Reading the interface between a minibinder and a CopZ zinc binding domain

The target is a bacterial CopZ zinc binding domain-containing protein, possibly just one domain of it.

Target sequence: MSDCCSSCCKQTSFPKKHKCPVNGKKYSLVSSSTIKHHIKDPWLWNETSQGYYFCSDPNCEVVYFGQDNSIIKKSSMRTEVGIKENNENSLICYCYGVTQKEAAENPDTRNFIIKETQQQNCACESRNPSGKCCLSDFPKQ

Starting minibinder, 81 residues: SEPTRQERQELISMLAEERRQMNIPMNPAEQAEYDRLEQQMEELIRQSNLTNEEREQVMQQAQAVLLQMRRLGRRVRMRLY

Here is the predicted structure of the unmutated complex.
């Protein structure tokens, strides 16, 4: 019956970047849907209507944070976030389980991921804790 | 408990996605590995009456099994394509 016109105005435009409350550097948006895939007990998370951001600093305990400066630390993650673990056996590609070591040692693995991404066969946006395509994390050259 | 049921539903959904991804031709060794991993996931999904510590262990074990399934899928696809 009713909720028609006011629900049409659900456009939200959050700041594209926000400073991590701990390290002070700016990081990019990540969807709350991505966050829910990777945290322990997502039904207990006090999600609010705001921008959320992924901290990619390997030396920072913060993984996600909101515009209200709420934080989600490494200890609250059910997914091991590879960039935070500082070892070659940590993941770089979550869709196919590629470790940092495998990415560095075998160009066939990188070429496979490129091909899969070009064919839109992977779901890096949901499976990667950062919400980004994992190819940007592969070592150059 | 309610968190256990929700976690079970998440695992069921994740396994269903891996089943869809693994609807590809596998050789006998790959099929045997897949069947073992799938059975491990099904056993983890069936766990009930867990303490909070046991729930964490189950979820960690399930993540490890899912990772192995994803790695198997990569190997199969790299062989095929």
């Amino acid at each position: 019956m009713s909720d028609c016109c006011s629900s049409c105005c659900k456009q939200t435009s959050f700041p594209k970047k926000h400073k991590c409350p701990v390290n002070g550097k700016k990081y990019s948006l990540v969807s709350s849907s991505t966050i829910k895939h990777h945290i322990k007990d997502p039904w207990l998370w006090n999600e609010t209507s705001q921008g959320y951001y992924f901290c990619s600093d390997p030396n920072c305990e913060v993984v996600y944070f909101g515009q209200d400066n709420s934080i989600i630390k490494k200890s609250s993650m059910r997914t091991e976030v590879g960039i935070k673990e500082n070892n070659e056996n940590s993941l770089i590609c979550y869709c196919y389980g590629v470790t940092q070591k495998e990415a560095a040692e075998n160009p066939d693995t990188r070429n496979f991921i490129i091909k899969e991404t070009q064919q839109q066969n992977c779901a890096c946006e949901s499976r990667n804790p950062s919400g980004k395509c994992c190819l940007s994390d592969f070592p150059k050259q | 408990s309610e968190p256990t049921r929700q976690e079970r539903q998440e695992l069921i959904s994740m396994l269903a996605e891996e089943r869809r991804q693994m609807n590809i031709p596998m050789n006998p060794a790959e099929q045997a590995e897949y069947d073992r991993l799938e059975q491990q996931m099904e056993e983890l999904i069936r766990q009930s009456n867990l303490t909070n510590e046991e729930r964490e262990q189950v979820m960690q074990q399930a993540q490890a099994v899912l990772l192995q399934m994803r790695r198997l899928g990569r190997r199969v696809r790299m062989r095929l394509y």

The site includes the target's aromatic H37, W43, Y96 and F112, exposed loop backbone from Y94 to G97, and charged residues such as D41, R78, E102 and R127. The binder meets it with helices 1 and 3.

None of these binders has been made or tested, so every structure and binding effect is a prediction. Each variant is built on the best design so far, called the parent.

Problem: The binder's Q63, in helix 3, grazes the target's R78 and T79. Does the Q63E variant bind the target better or worse than the parent?

Solution: Worse, by prediction. The variant cannot be placed reliably, so its contacts offer no explanation, but a nearby arginine evidently does not guarantee that an acid will help.

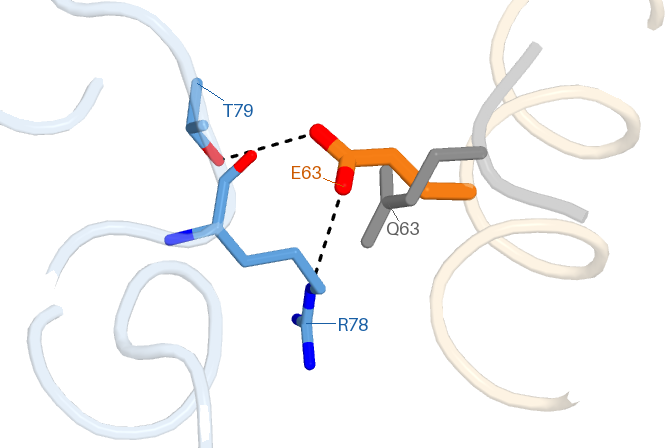
Q63E beside the target's R78 and T79, with the old side chain gray, the new one orange and target residues blue. In every panel, a dashed line is a polar contact in that particular model; some don't hold up in repeat predictions, and the text doesn't count them.

Problem: E7, in helix 1, lies against the target's W43 near D41, while M78, in helix 3, rests on its D108 and F112. Does E7V/M78Y strengthen or weaken the complex?

Solution: It is predicted to weaken it greatly, leaving no trustworthy pose. Valine suits helices poorly and tyrosine is bulkier than methionine, so either edit could be responsible.

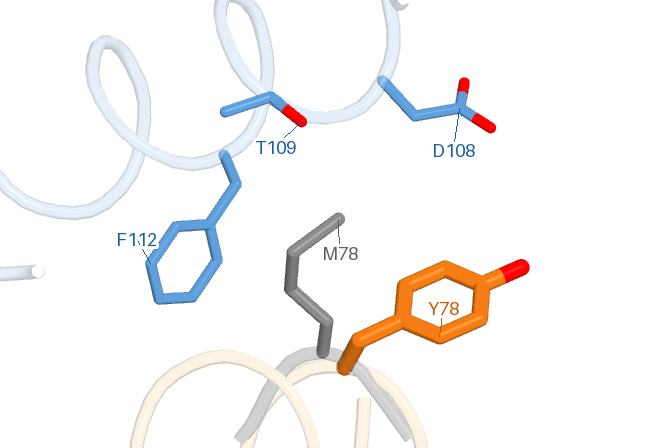
M78Y overlaid on the parent's pose, near the target's D108, T109 and F112.

Problem: E7S/M78E changes the same pair, putting serine by the target's W43 and glutamate by its D108 and F112. Does this compromise binding?

Solution: Yes, predicted binding suffers badly. The pose is uncertain, though an acid beside the target's D108 could plausibly be repelled.

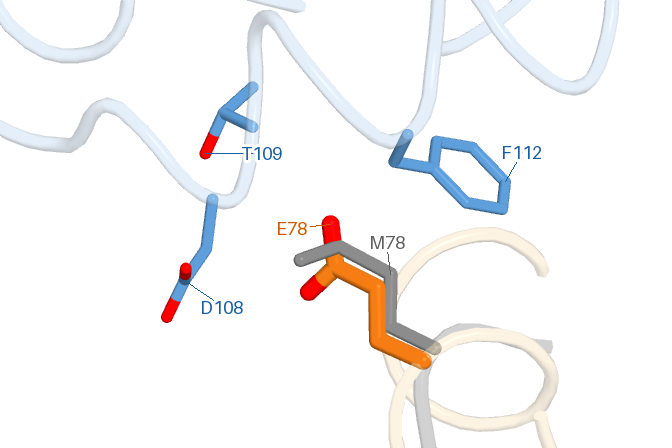
M78E overlaid on the parent's pose, near the target's D108, T109 and F112.

Problem: P3V/M78Y replaces a helix 1 proline touching the target's W43, along with the methionine on its F112. True or false: variant and parent bind about equally.

Solution: False; the variant is predicted to bind far worse and has no dependable pose. All three double variants so far lose M78, which casts suspicion on that change without isolating it.

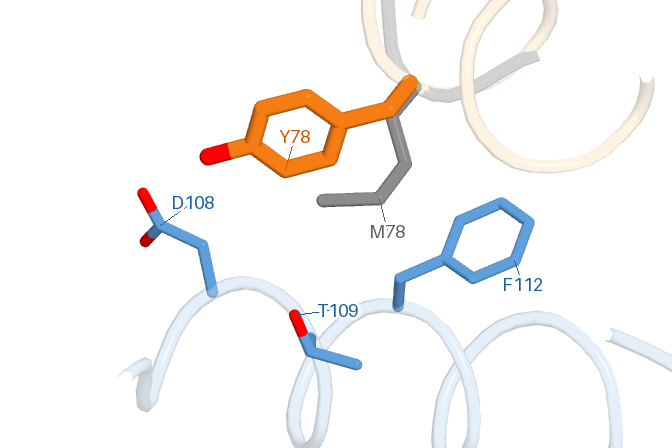
M78Y from P3V/M78Y, overlaid on the parent's pose by the target's D108 and F112.

Problem: R74, in helix 3, hydrogen-bonds to the target's backbone at Y96 and G97, lies against Y96, V98 and F112, and forms a salt bridge with E102. Does R74H leave the binder holding the target better or worse than the parent does?

Solution: Far worse, in the prediction. No clear pose emerges, but histidine is shorter and mostly neutral, so it probably cannot span those partners.

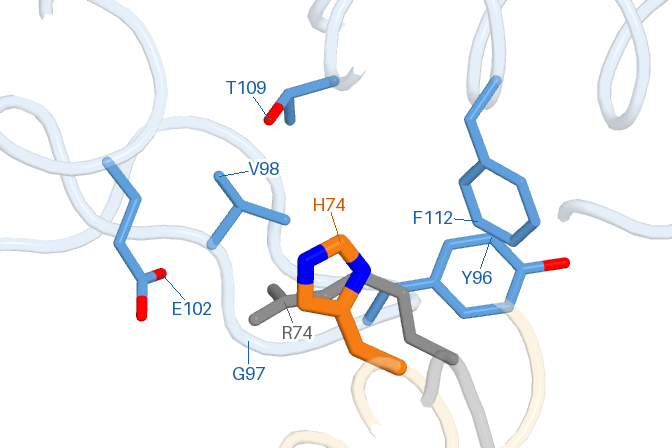
R74H among the target's Y96, G97, V98, E102 and F112.

Problem: E10, in helix 1, forms a salt bridge with the target's R78. Does E10K strengthen or weaken the complex?

Solution: It weakens the modelled complex. The new contacts are uncertain, but lysine likely brings unwelcome positive charge toward the target's R78 and K36.

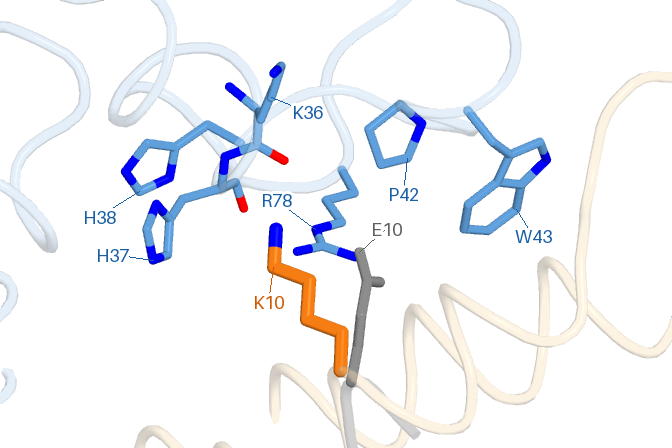
E10K overlaid on the parent's pose, near the target's K36, H37 and R78.

Problem: Q21, in helix 1, only brushes the target's R127, and the terminal Y81 only brushes its K115. Does Q21M/Y81Q compromise binding?

Solution: No, it is a large predicted improvement, and this variant becomes the parent. M21 sits lightly by the target's Y96 and N121, while Q81 settles against F112. These modest contacts do not readily explain so large a gain, and neither edit can be credited alone.

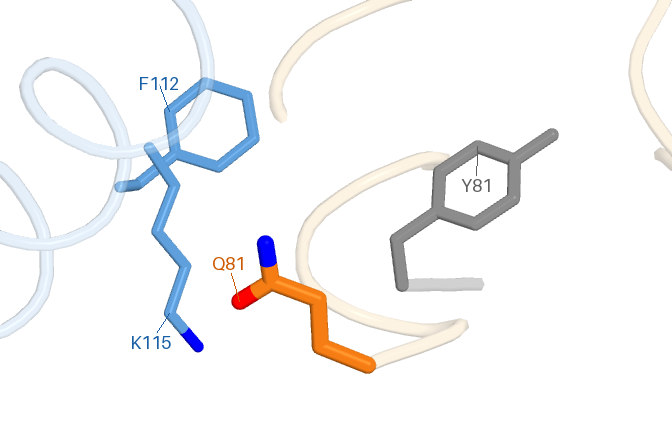
Y81Q beside the target's F112 and K115.

Problem: R74S shortens the arginine that links the target's Y96 loop, E102 and F112. True or false: variant and parent bind about equally.

Solution: False; computed binding is far worse. Serine keeps the hydrogen bond to the target's Y96 backbone and touches F112, but gives up G97, V98 and E102. Arginine's reach and charge both seem to matter.

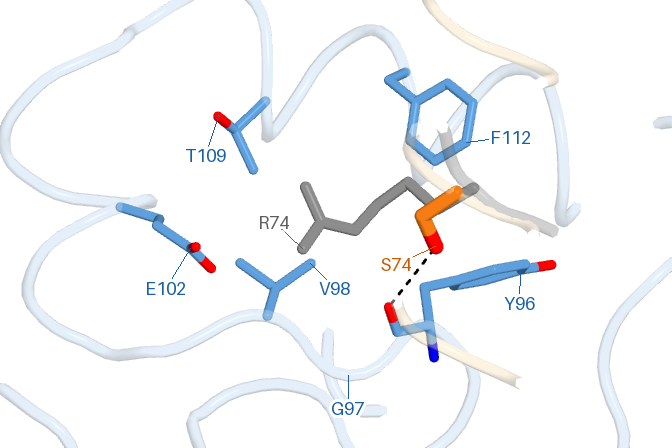
R74S among the target's Y96, G97, V98, E102 and F112.

Problem: In the current parent, E10 has no consistent target contact. Does the E10L variant bind the target better or worse than the parent?

Solution: Better, by prediction, and the edit is kept. L10 nestles against the target's H37, as the binder's M14 now does, and E17 gains contact with the target's A123 and S126. A compact nonpolar side chain probably helps seat helix 1.

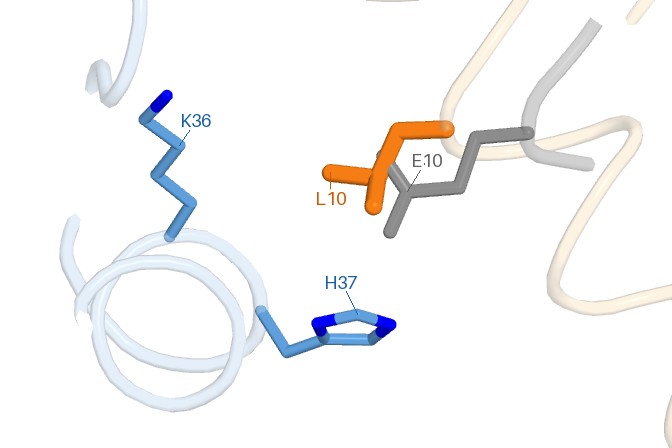
E10L beside the target's K36 and H37.

Problem: L10 now rests on the target's H37. Does L10Y strengthen or weaken the complex?

Solution: It is expected to weaken it. Tyrosine hydrogen-bonds to the target's H37 backbone and touches R78, but the binder's P3, E17 and M21 lose packing contacts. The larger ring may nudge helix 1 out of place.

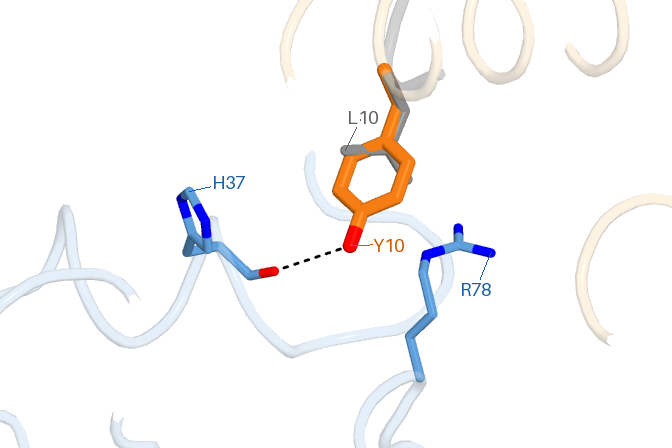
L10Y by the target's H37 and R78, with the parent overlaid on the new pose.

Problem: L10M swaps the branched side chain on the target's H37 for an unbranched one. Does it compromise binding?

Solution: Yes, predicted binding drops, so leucine stays. Methionine only skims the target's K36, H37 and P42, suggesting that shape matters here as well as hydrophobicity.

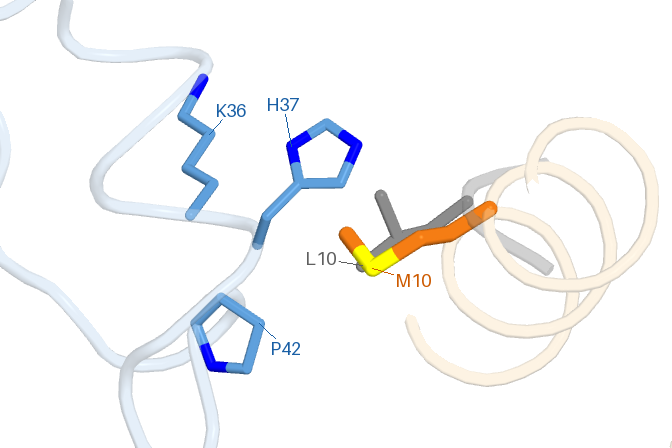
L10M beside the target's K36, H37 and P42.

Problem: The parent's Q81 now hydrogen-bonds to the target's E116. True or false: the Q81M variant and the parent bind about equally.

Solution: True, as computed, and the parent stands. Methionine leans on the target's F112 and K115, which may offset the lost hydrogen bond.

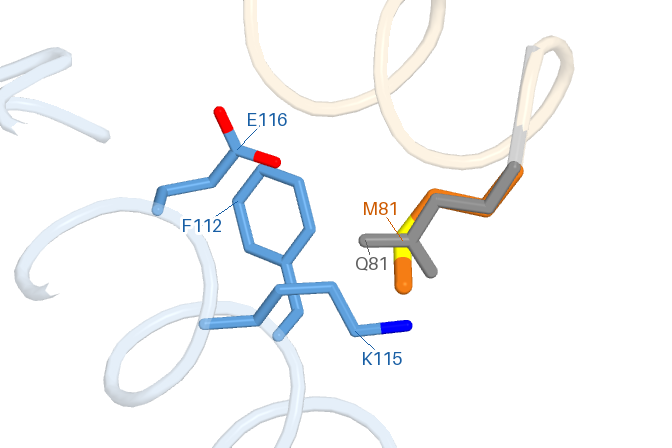
Q81M beside the target's F112, K115 and E116.

Problem: M14, in helix 1, touches the target's H37, while R74 holds its Y96 backbone and E102. With M14A/R74M, does the binder hold the target better or worse than the parent does?

Solution: Far worse, by prediction. A14 makes no lasting contact. M74 still lies against the target's Y96, V98 and F112 but loses the polar bonds, and the binder's R71 picks up E102. Packing alone may be insufficient at position 74, though losing M14 could contribute.

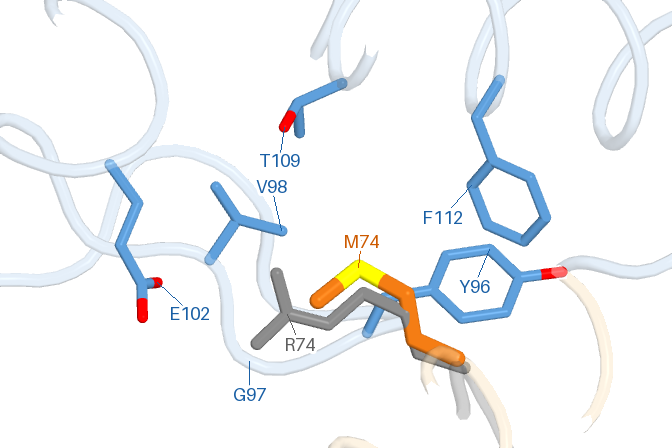
R74M among the target's Y96, V98, E102 and F112.

Problem: Q81I replaces the glutamine bonded to the target's E116. Does it strengthen or weaken the complex?

Solution: Neither, in the prediction, so Q81 remains. Isoleucine rests on the target's F112, and the chain's end appears to accept either polar or nonpolar contact.

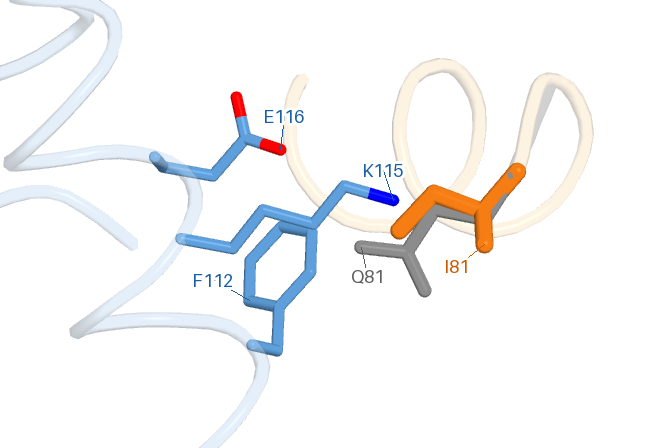
Q81I beside the target's F112, K115 and E116.

Problem: The binder's E7 lies against the target's W43. Does E7M compromise binding?

Solution: No, predicted binding improves, and this becomes the parent. M7 keeps that contact, while the binder's N52 gains hydrogen bonds to the target's D41 and W43, and the binder's E56 shifts its contacts. An uncharged, flexible side chain probably suits the tryptophan ring better than an acid.

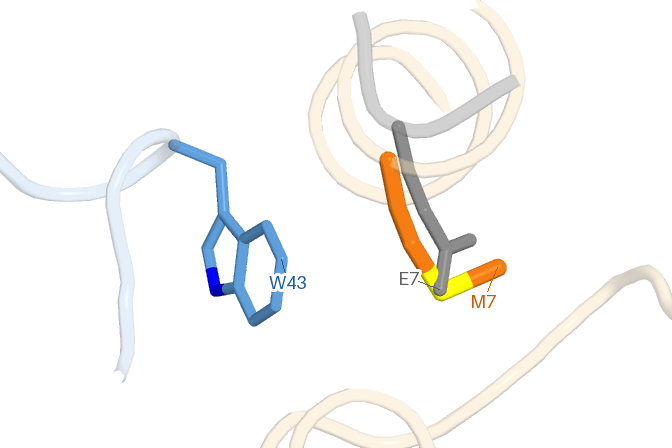
E7M beside the target's W43.

Problem: Q63 now hydrogen-bonds to the target's R78 and T79, including the R78 backbone. True or false: the Q63M variant and the parent bind about equally.

Solution: False; the variant is predicted to bind worse. Methionine merely brushes the target's R78, and the binder's N52 loses its hydrogen bonds too. Since glutamate also fares worse, this spot likely needs an amide's ability to both donate and accept hydrogen bonds.

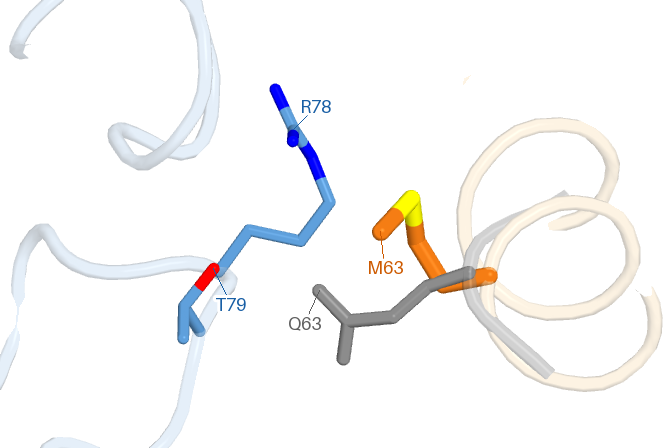
Q63M beside the target's R78 and T79.

Problem: E17, in helix 1, touches the target's A123, hydrogen-bonds to S126 and pairs with R127. E56, in helix 3, sits against the target's like-charged D41. Does the E17Q/E56W variant bind the target better or worse than the parent?

Solution: Worse, as modelled. Q17 keeps the target's A123 and S126 but loses the salt bridge. W56 lies on the target's K40 and R78, and the binder's N52 loses its hydrogen bonds. Either edit could account for the decline.

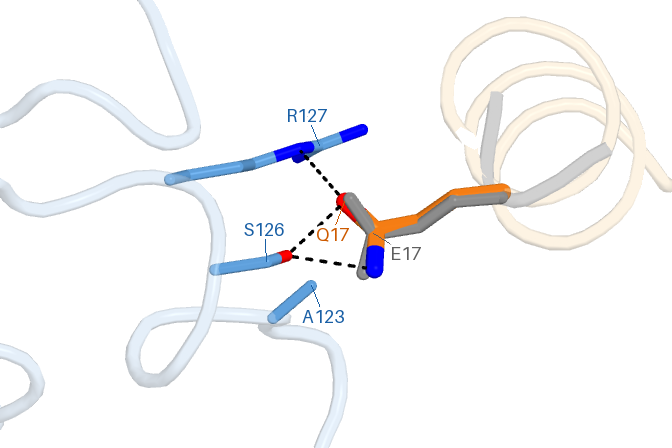
E17Q beside the target's A123, S126 and R127.

Problem: E17Q/R74N neutralizes the binder's partners for the target's R127 and E102. Does it strengthen or weaken the complex?

Solution: It is predicted to weaken it greatly. Both salt bridges vanish, and N74 retains the target's Y96 and F112 but misses V98. The size of the drop matches other R74 replacements, although E17Q may add to it.

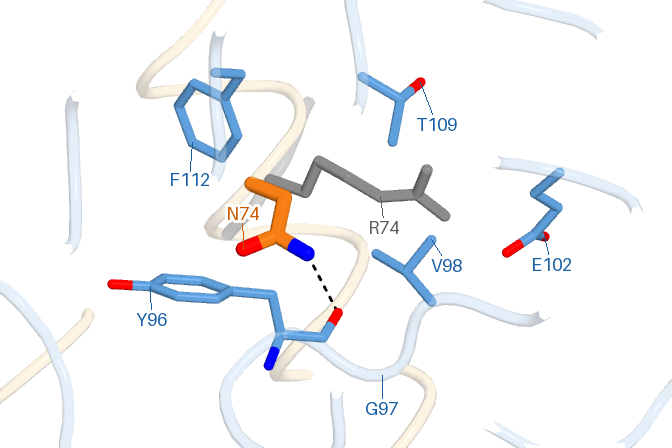
R74N among the target's Y96, V98, E102 and F112.

The best design of the series carries E7M/E10L/Q21M/Y81Q. It is predicted to bind far better than the start, with a confidently modelled interface.

Final sequence: SEPTRQMRQLLISMLAEERRMMNIPMNPAEQAEYDRLEQQMEELIRQSNLTNEEREQVMQQAQAVLLQMRRLGRRVRMRLQ

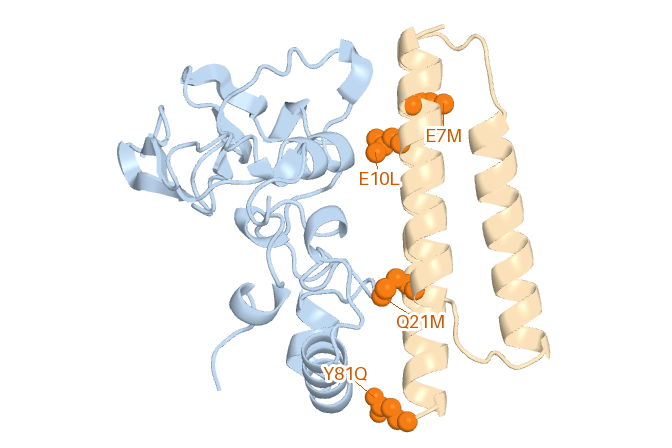
The final complex, with the target pale blue, the binder pale orange and side chains that differ from the start as orange spheres.

On binder helix 3, the predictions favor arginine at 74, which combines a backbone hydrogen bond, packing around the target's Y96 and F112, and a salt bridge to E102. They favor glutamine at 63 for the target's R78 and T79 and, less certainly, methionine at 78 for its F112. The binder's R70 and R71 also hold the target's loop backbone, though no variant probes them.

On helix 1, the predictions favor well-fitted nonpolar side chains: methionine at 7 against the target's W43 and leucine at 10 against its H37. The binder's M14, E17 and M21 look worth keeping, although their evidence comes from paired edits. At the chain's end, position 81 takes glutamine, methionine or isoleucine about equally.

The predictions argue most strongly against replacing R74. They also disfavor glutamate or methionine at 63, and lysine, tyrosine or methionine at 10. Added hydrophobicity appears to pay where it fits the target's rings, provided the polar anchors on helix 3 stay intact.